# Designing a minibinder against an Actinomycetes phosphopantetheine-binding protein

Target sequence: MCSGNSTPAAELRRSRRTLLKTERTVMISDSVRAIWCRELQRDDISIDEDFFALGGQSVIMVRIQGAFMEELGVEVPMDQLFLNPTVASISAYIESLGAVTQ

Starting binder sequence: SKEVEEAYKEALEEAKKKYASGKISEEAFTALMLSLQVALWLFRIAQQRPSEETEAQRRLIIRRMIPFFKKAKAQASPQDQPIYQGMIELLEAQ

The two are predicted to dock like this:
């Protein structure tokens, strides 16, 4: 149940620009959640759940970091994982990096 | 500084030897690697770009790492516990 977190984006009836921004935000968040679910071996992770409360360990943190690079093309420093310990917060960090790479 | 970087590199090589010889677990070795990487990165940032914001981030990271490693130490084998204790002491001294 780690998917299915993107319903609000589909309900927007705004300009095309707003829809495209929302779809990118949902895509990153969905990808991050999928990585966390896989590496933590969990079926349902809400975007506000803390990695450390979910039983995260150092080996799992390294695997998640590697998955961000391999699957999203983003180098996420280990300190940022401690600063941004939820799906929502690390997704926002990754989004901030993507705004620079056009 | 260069002295700090060499100290971290020496600690890493020692840990690598201990892991290769089976004296510490993969989990403890990875935790040490992660801790040293974060500490080195935070040290470099503090020297190159000091600010109220980066200092607040450093404190928050340390405040989150300490309980993370304390919980890991409580669950660790006796062979691994000194690794976690050393990391906790280093973080608490900062």
């Amino acid at each position: 149940m780690c998917s299915g977190n993107s319903t609000p984006a589909a309900e927007l009836r705004r300009s095309r620009r707003t829809l495209l921004k929302t779809e990118r935000t949902v895509m990153i968040s969905d990808s991050v959640r999928a990585i966390w679910c896989r590496e933590l071996q969990r079926d349902d992770i809400s975007i506000d759940e803390d990695f450390f409360a979910l039983g995260g360990q150092s080996v799992i943190m390294v695997r998640i970091q590697g998955a961000f690079m391999e699957e999203l093309g983003v180098e996420v420093p280990m300190d940022q994982l401690f600063l941004n310990p939820t799906v929502a917060s690390i997704s926002a960090y990754i989004e901030s990096l993507g705004a620079v790479t056009q | 500084s260069k002295e700090v970087e060499e100290a971290y590199k020496e600690a890493l090589e020692e840990a690598k030897k201990k892991y290769a010889s089976g004296k510490i677990s993969e989990e403890a070795f990875t935790a040490l690697m992660l801790s040293l990487q974060v500490a080195l990165w935070l040290f470099r940032i503090a020297q190159q770009r000091p600010s109220e914001e980066t200092e607040a981030q450093r404190r928050l990271i340390i405040r989150r790492m300490i309980p993370f490693f304390k919980k890991a130490k409580a669950q660790a084998s006796p062979q691994d516990q000194p690794i976690y204790q050393g990391m906790i002491e280093l973080l608490e001294a900062q």

All structures and binding outcomes here come from computation, not from measurement.

## Binder contacts around target V59 and F82

Does the binder variant E27→S/R64→G disrupt association with the target?

Result: Yes, predicted association is severely disrupted, and no reliable complex emerges. In the parent sequence, the best design so far, E27 on helix 2 rests against target V59. R64 on helix 3 hydrogen-bonds to the backbone of target F82 and L83 and lies against F82 and P85. Glycine can do neither job and tends to destabilize helices, though the two mutations cannot be judged separately.

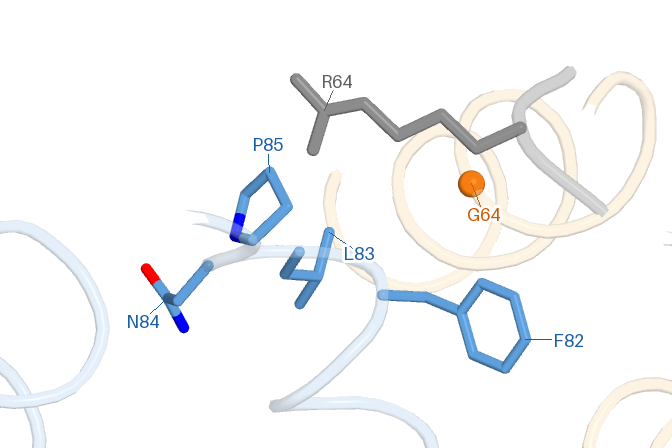
R64→G overlaid on the parent's pose near target F82, L83 and P85, with the old side chain gray, the new orange and target residues blue. Only one of the repeated predictions is pictured each time, with dashes for its possible hydrogen bonds; a bond that most other predictions lack is treated as absent in the text.

Would you keep L34→K/R64→Y or drop it?

Result: Drop it; predicted binding suffers greatly. Binder L34, on helix 2, normally nestles among target S58, M61, M78 and F82, a largely nonpolar patch where lysine would probably bury a charge. Tyrosine at 64 lacks arginine's flexible reach and multiple hydrogen-bond donors. With no dependable pose, either could be responsible.

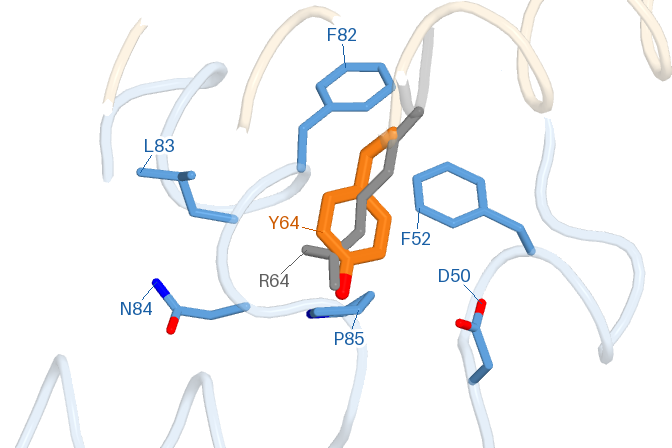
R64→Y overlaid on the parent's pose near target F52, F82, L83 and P85.

Does L34→H/F68→Y compromise binding relative to the parent sequence?

Result: Yes, the model finds it far worse and cannot place it with confidence. Binder F68, on helix 3, covers target F52, Q57, M61 and F82, sharing the last two with L34. Both mutations bring polar groups to this greasy surface, where they may shed water without finding partners.

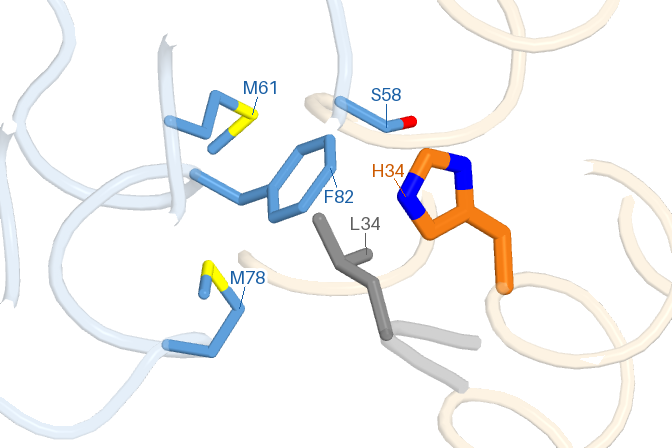
L34→H overlaid on the parent's pose near target S58, M61, M78 and F82.

## The helix 2 face and its surroundings

Rate T30→F/K71→Q: helps, hurts, or neutral?

Result: It helps predicted binding, and this variant becomes the parent sequence. Binder F30 meets the same target residues as threonine did: S58, V59 and V62. K71 only grazed target F52, and Q71 makes no lasting contact. Elsewhere, binder Q37 gains a hydrogen bond to target Q65 and packing against M78, while binder F68 reaches target S58. The gain may come from this broader fit, but neither mutation can claim it alone.

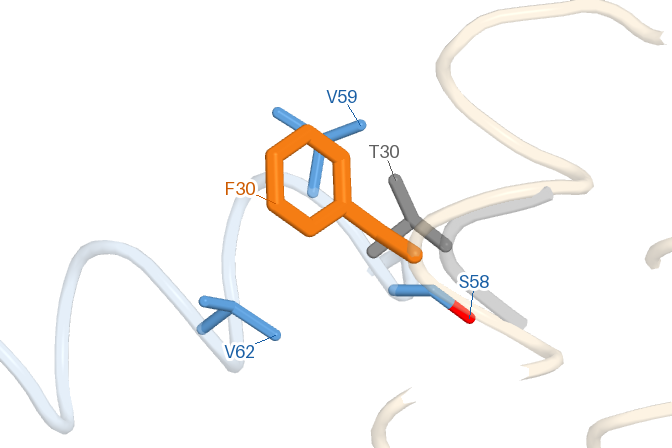
T30→F beside target S58, V59 and V62.

Does A7→G/Y8→L bind more tightly or more loosely than the parent sequence?

Result: Neither; it is expected to bind about as well, and is not carried forward. Both positions lie on binder helix 1, clear of the target before and after. Some contacts shift, including loss of binder R64's hydrogen bond to target L83, with no apparent net cost.

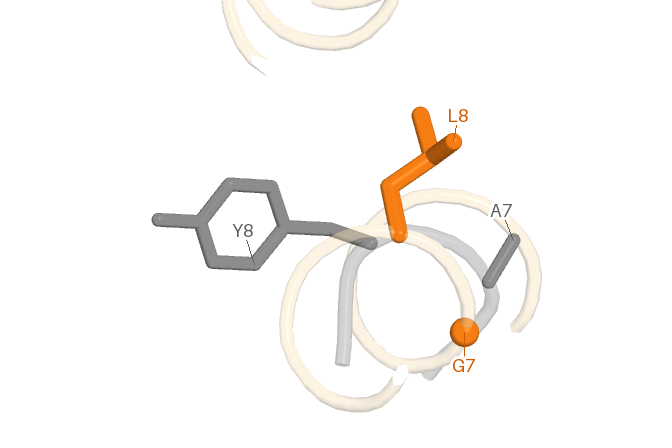
A7→G/Y8→L with the old binder overlaid on the new pose, and no target residue close enough to draw.

What is the impact of E26→Q/R64→A on binding strength?

Result: Predicted strength falls sharply, leaving no trustworthy pose. Binder E26 leans on target V59, and glutamine keeps its size while removing its charge. Alanine suits a helix but cannot reach the target backbone as R64 does. The repeated losses point toward that arginine's side chain, although it has never been changed alone.

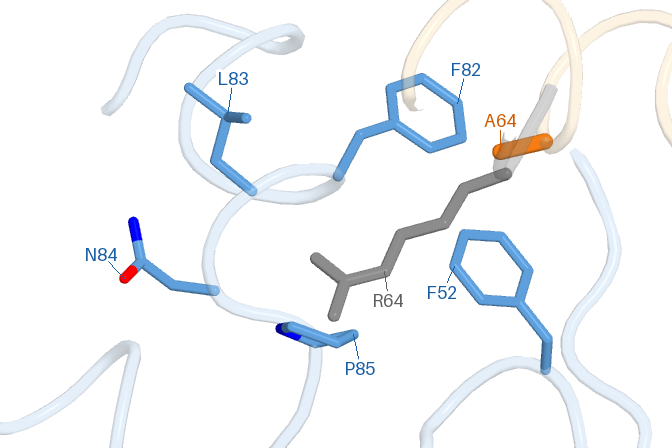
R64→A beside target F52, F82, L83 and P85.

Does K23→E/F30→T disrupt association?

Result: Yes, modelled association is weaker, so the parent sequence stays. Binder position 23 sits in a loop and engages the target with neither charge. T30 retains the contacts with target S58, V59 and V62, but binder Q37 loses its hold on target Q65 and M78. Either the smaller side chain or the charge reversal might shift the fit.

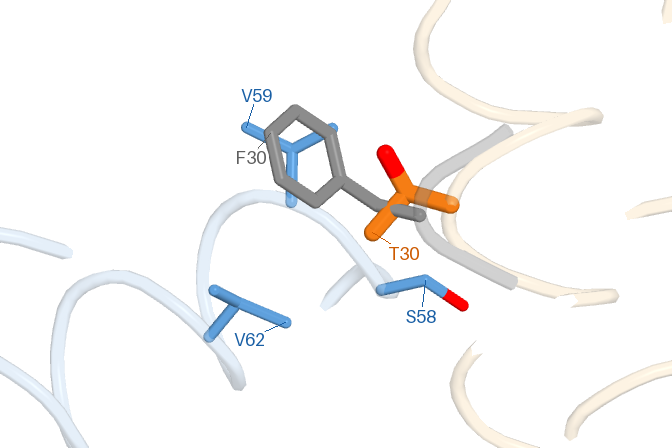
F30→T beside target S58, V59 and V62.

Would you keep F30→T/Q57→S or drop it?

Result: Keep it; predicted binding improves, making this the parent sequence. Binder T30 holds the same three partners. On helix 3, binder Q57 pressed against target L83, which the shorter serine only brushes. Binder F29 and L34 now reach target V62, and Q37 hydrogen-bonds to the backbone of target M78, while R64 gives up its L83 hydrogen bond and P85 contact. Since F30→T also appeared in the previous, weaker variant, serine plausibly helps by letting the binder settle differently.

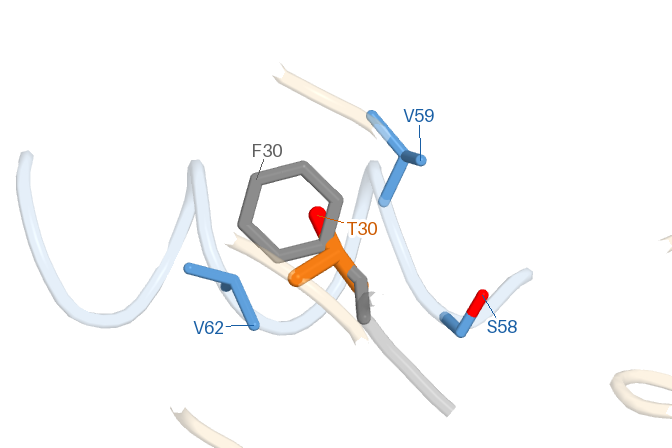
F30→T with target S58, V59 and V62 alongside.

Does T30→V/F43→N compromise binding?

Result: Yes, and the predicted loss is large. Valine resembles threonine in shape and keeps its contacts, and binder position 43 on helix 2 stays off the target. Yet binder E26 loses a salt bridge to target R63, and F29 and L34 leave target V62, while binder E27 gains hydrogen bonds to target S58. Replacing an aromatic ring with asparagine, a poor helix former, may disturb the binder's own structure.

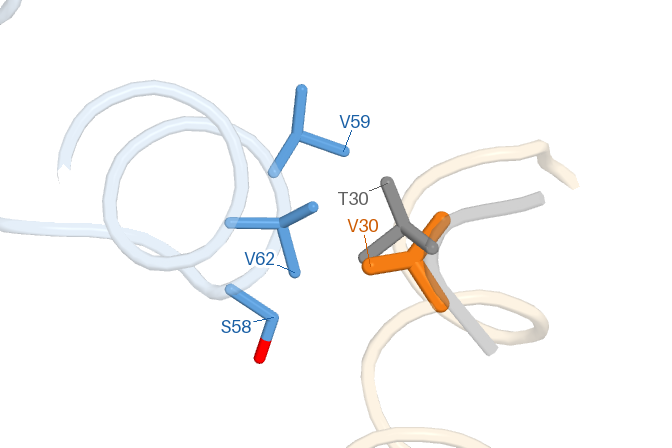
T30→V beside target S58, V59 and V62.

## The F82 and D79 surface and outlying positions

Rate R64→W/F68→I: helps, hurts, or neutral?

Result: It hurts badly in the prediction, which yields no credible pose. Binder R64 was hydrogen-bonding to the backbone of target F82, and F68 spanned target F52, Q57, S58, M61 and F82. Rigid tryptophan is unlikely to reproduce that bond, and branched isoleucine lacks phenylalanine's broad face, so hydrophobicity alone seems insufficient.

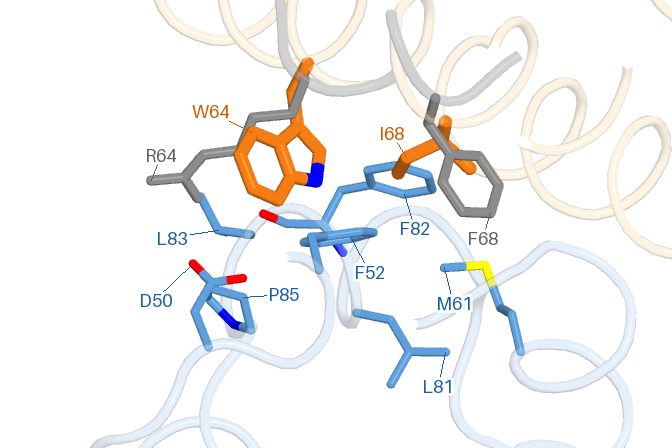
R64→W/F68→I overlaid on the parent's pose near target F52, M61, F82 and L83.

Is L12→M/F43→H a tighter or looser binder than the parent sequence?

Result: Neither; computed binding is about equal, and the parent sequence stands. Neither binder position, on helices 1 and 2 respectively, has a steady target contact before or after. Methionine is a conservative swap, and histidine may preserve ring packing within the binder that asparagine could not.

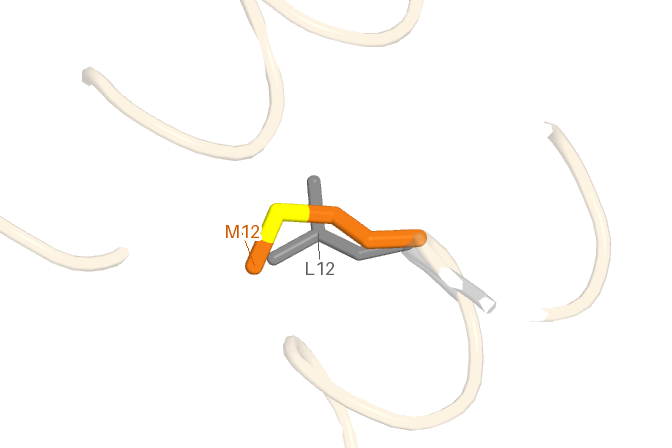
L12→M, with no target residue near enough to draw.

How does E14→L/W41→F affect binding strength?

Result: Predicted strength is essentially unaffected, and neither mutation is retained. Binder position 14 on helix 1 remains away from the target. On helix 2, F41 lies against target D79 as tryptophan did, suggesting that a smaller ring suffices. Binder Y84 loses a hydrogen bond to target S58, while binder M33 gains contact with target V62.

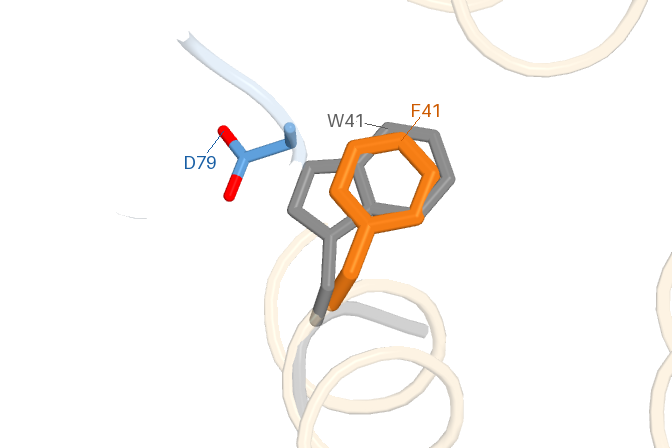
W41→F beside target D79.

Does S57→L/F69→Y disrupt association?

Result: Yes, predicted association deteriorates drastically, with no convincing complex. Binder S57 only skimmed target L83, and F69, also on helix 3, rested on target M78. Branched leucine might crowd the first site, or tyrosine's hydroxyl might be stranded at the second.

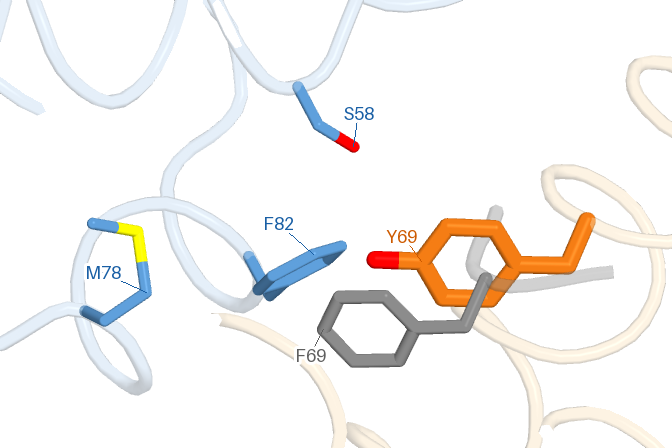
F69→Y near target S58, M78 and F82.

Would you keep M65→F/F68→M or drop it?

Result: Drop it; modelled binding is far poorer and the pose uncertain. Binder M65 on helix 3 fits against target M78, D79 and F82, next to the wide footprint of binder F68. Exchanging them preserves composition, so shape is the likely problem: a stiff ring replaces an adaptable chain, and a narrow chain replaces a flat face.

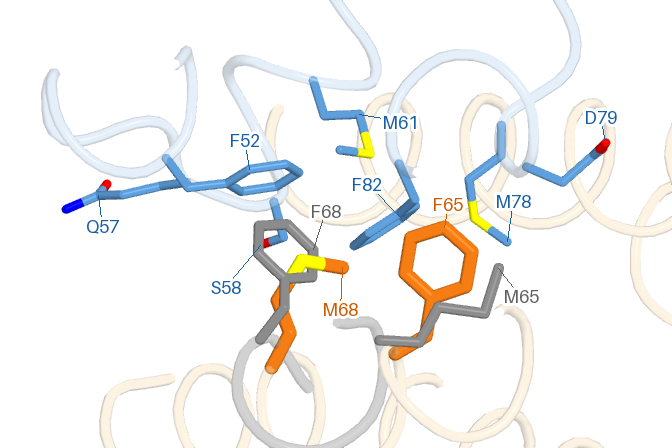
M65→F/F68→M overlaid on the parent's pose near target F52, M61, M78, D79 and F82.

## From target V62 to M78

Does T30→V/F69→L compromise binding?

Result: No, it roughly matches the parent sequence in the prediction, and is not adopted. Binder V30 keeps target S58, V59 and V62, while L69 no longer holds target M78. Binder Y84's hydrogen bond disappears again, so both lost contacts look dispensable. Valine's tolerance here points to F43→N as the likelier cause of the earlier loss with T30→V.

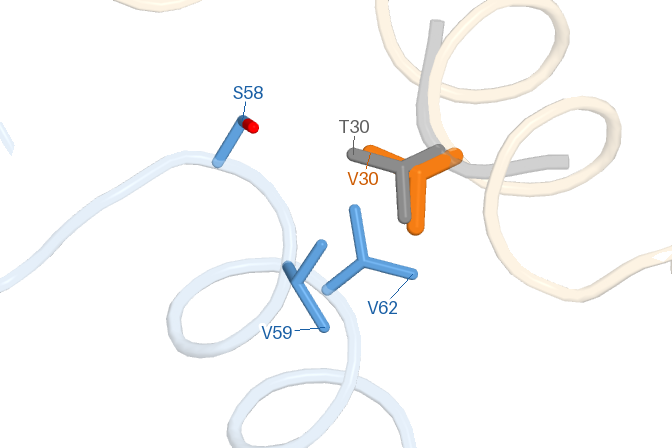
T30→V with target S58, V59 and V62 alongside.

Rate F29→M/S57→E: helps, hurts, or neutral?

Result: It hurts predicted binding substantially. Methionine at binder position 29 loses the ring's contact with target V62, and binder E57 presses a charged side chain against nonpolar target L83. The binder E26 salt bridge to target R63 and the Q37 hydrogen bond to target Q65 also vanish. New hydrogen bonds from binder E27 to target S58 apparently cannot compensate.

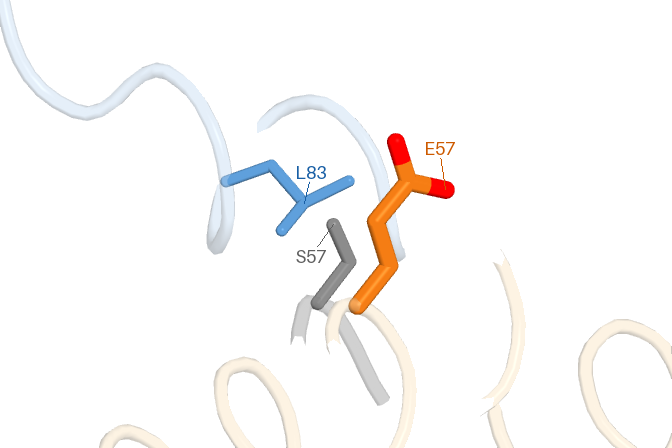
S57→E beside target L83.

Does Q37→L/V38→F bind more tightly or more loosely than the parent sequence?

Result: Much more loosely, the model predicts, so the parent sequence stays. Binder L37 still touches target M78 but cannot make glutamine's hydrogen bonds to target Q65 and the M78 backbone. Binder V38 met only target M78, whereas phenylalanine also reaches D79 and F82. That extra contact may mean crowding, and it does not appear to replace the polar interactions.

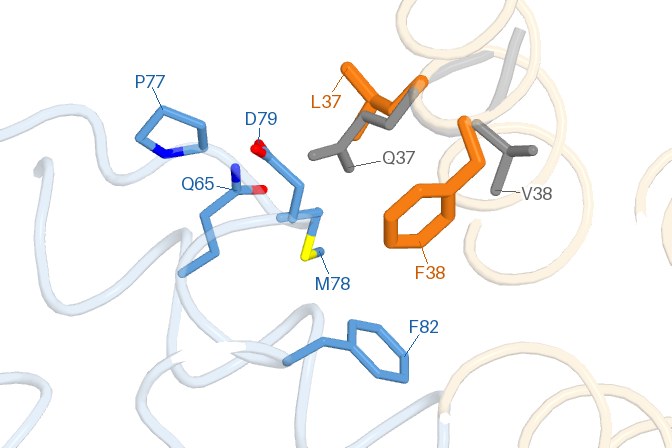
Q37→L/V38→F near target Q65, M78, D79 and F82.

## The whole interface

The best design carries Q57→S and K71→Q, with position 30 back at threonine. Its modelled interface is confident, and it is predicted to bind far better than the starting binder.

Final binder sequence: SKEVEEAYKEALEEAKKKYASGKISEEAFTALMLSLQVALWLFRIAQQRPSEETEASRRLIIRRMIPFFKQAKAQASPQDQPIYQGMIELLEAQ

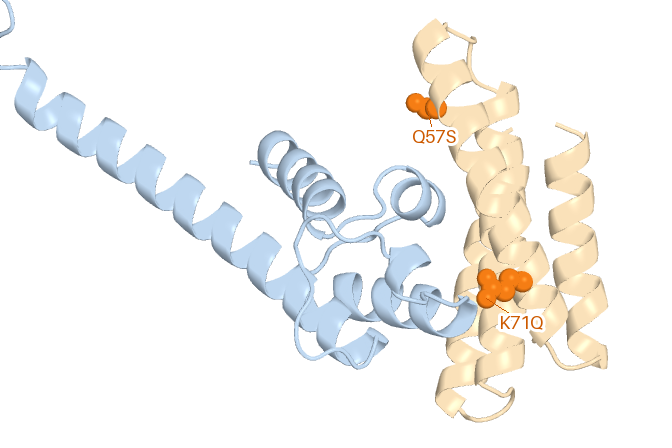
The final complex, with the target pale blue, the binder pale orange and side chains that differ from the start as orange spheres.

What does this target want? Because mutations came in pairs, single-position preferences remain inferences. The predictions favor a closely fitted nonpolar center over target M61, M78 and F82, formed by leucine at binder position 34, compact valine at 38, flexible methionine at 65 and phenylalanine at 68. Around it they favor binder R64 reaching the target F82 backbone, Q37 bonding to target Q65 and the M78 backbone, E26 pairing with target R63, and F29 against target V62.

Serine is preferred at binder position 57, while 30 accepts threonine, valine or phenylalanine, 41 either ring tried, and 69 phenylalanine or leucine. The predictions argue against polar or reshaped side chains in the center, replacing R64 or Q37, leucine or glutamate at 57, and asparagine at 43, even though that position makes no steady contact with the target.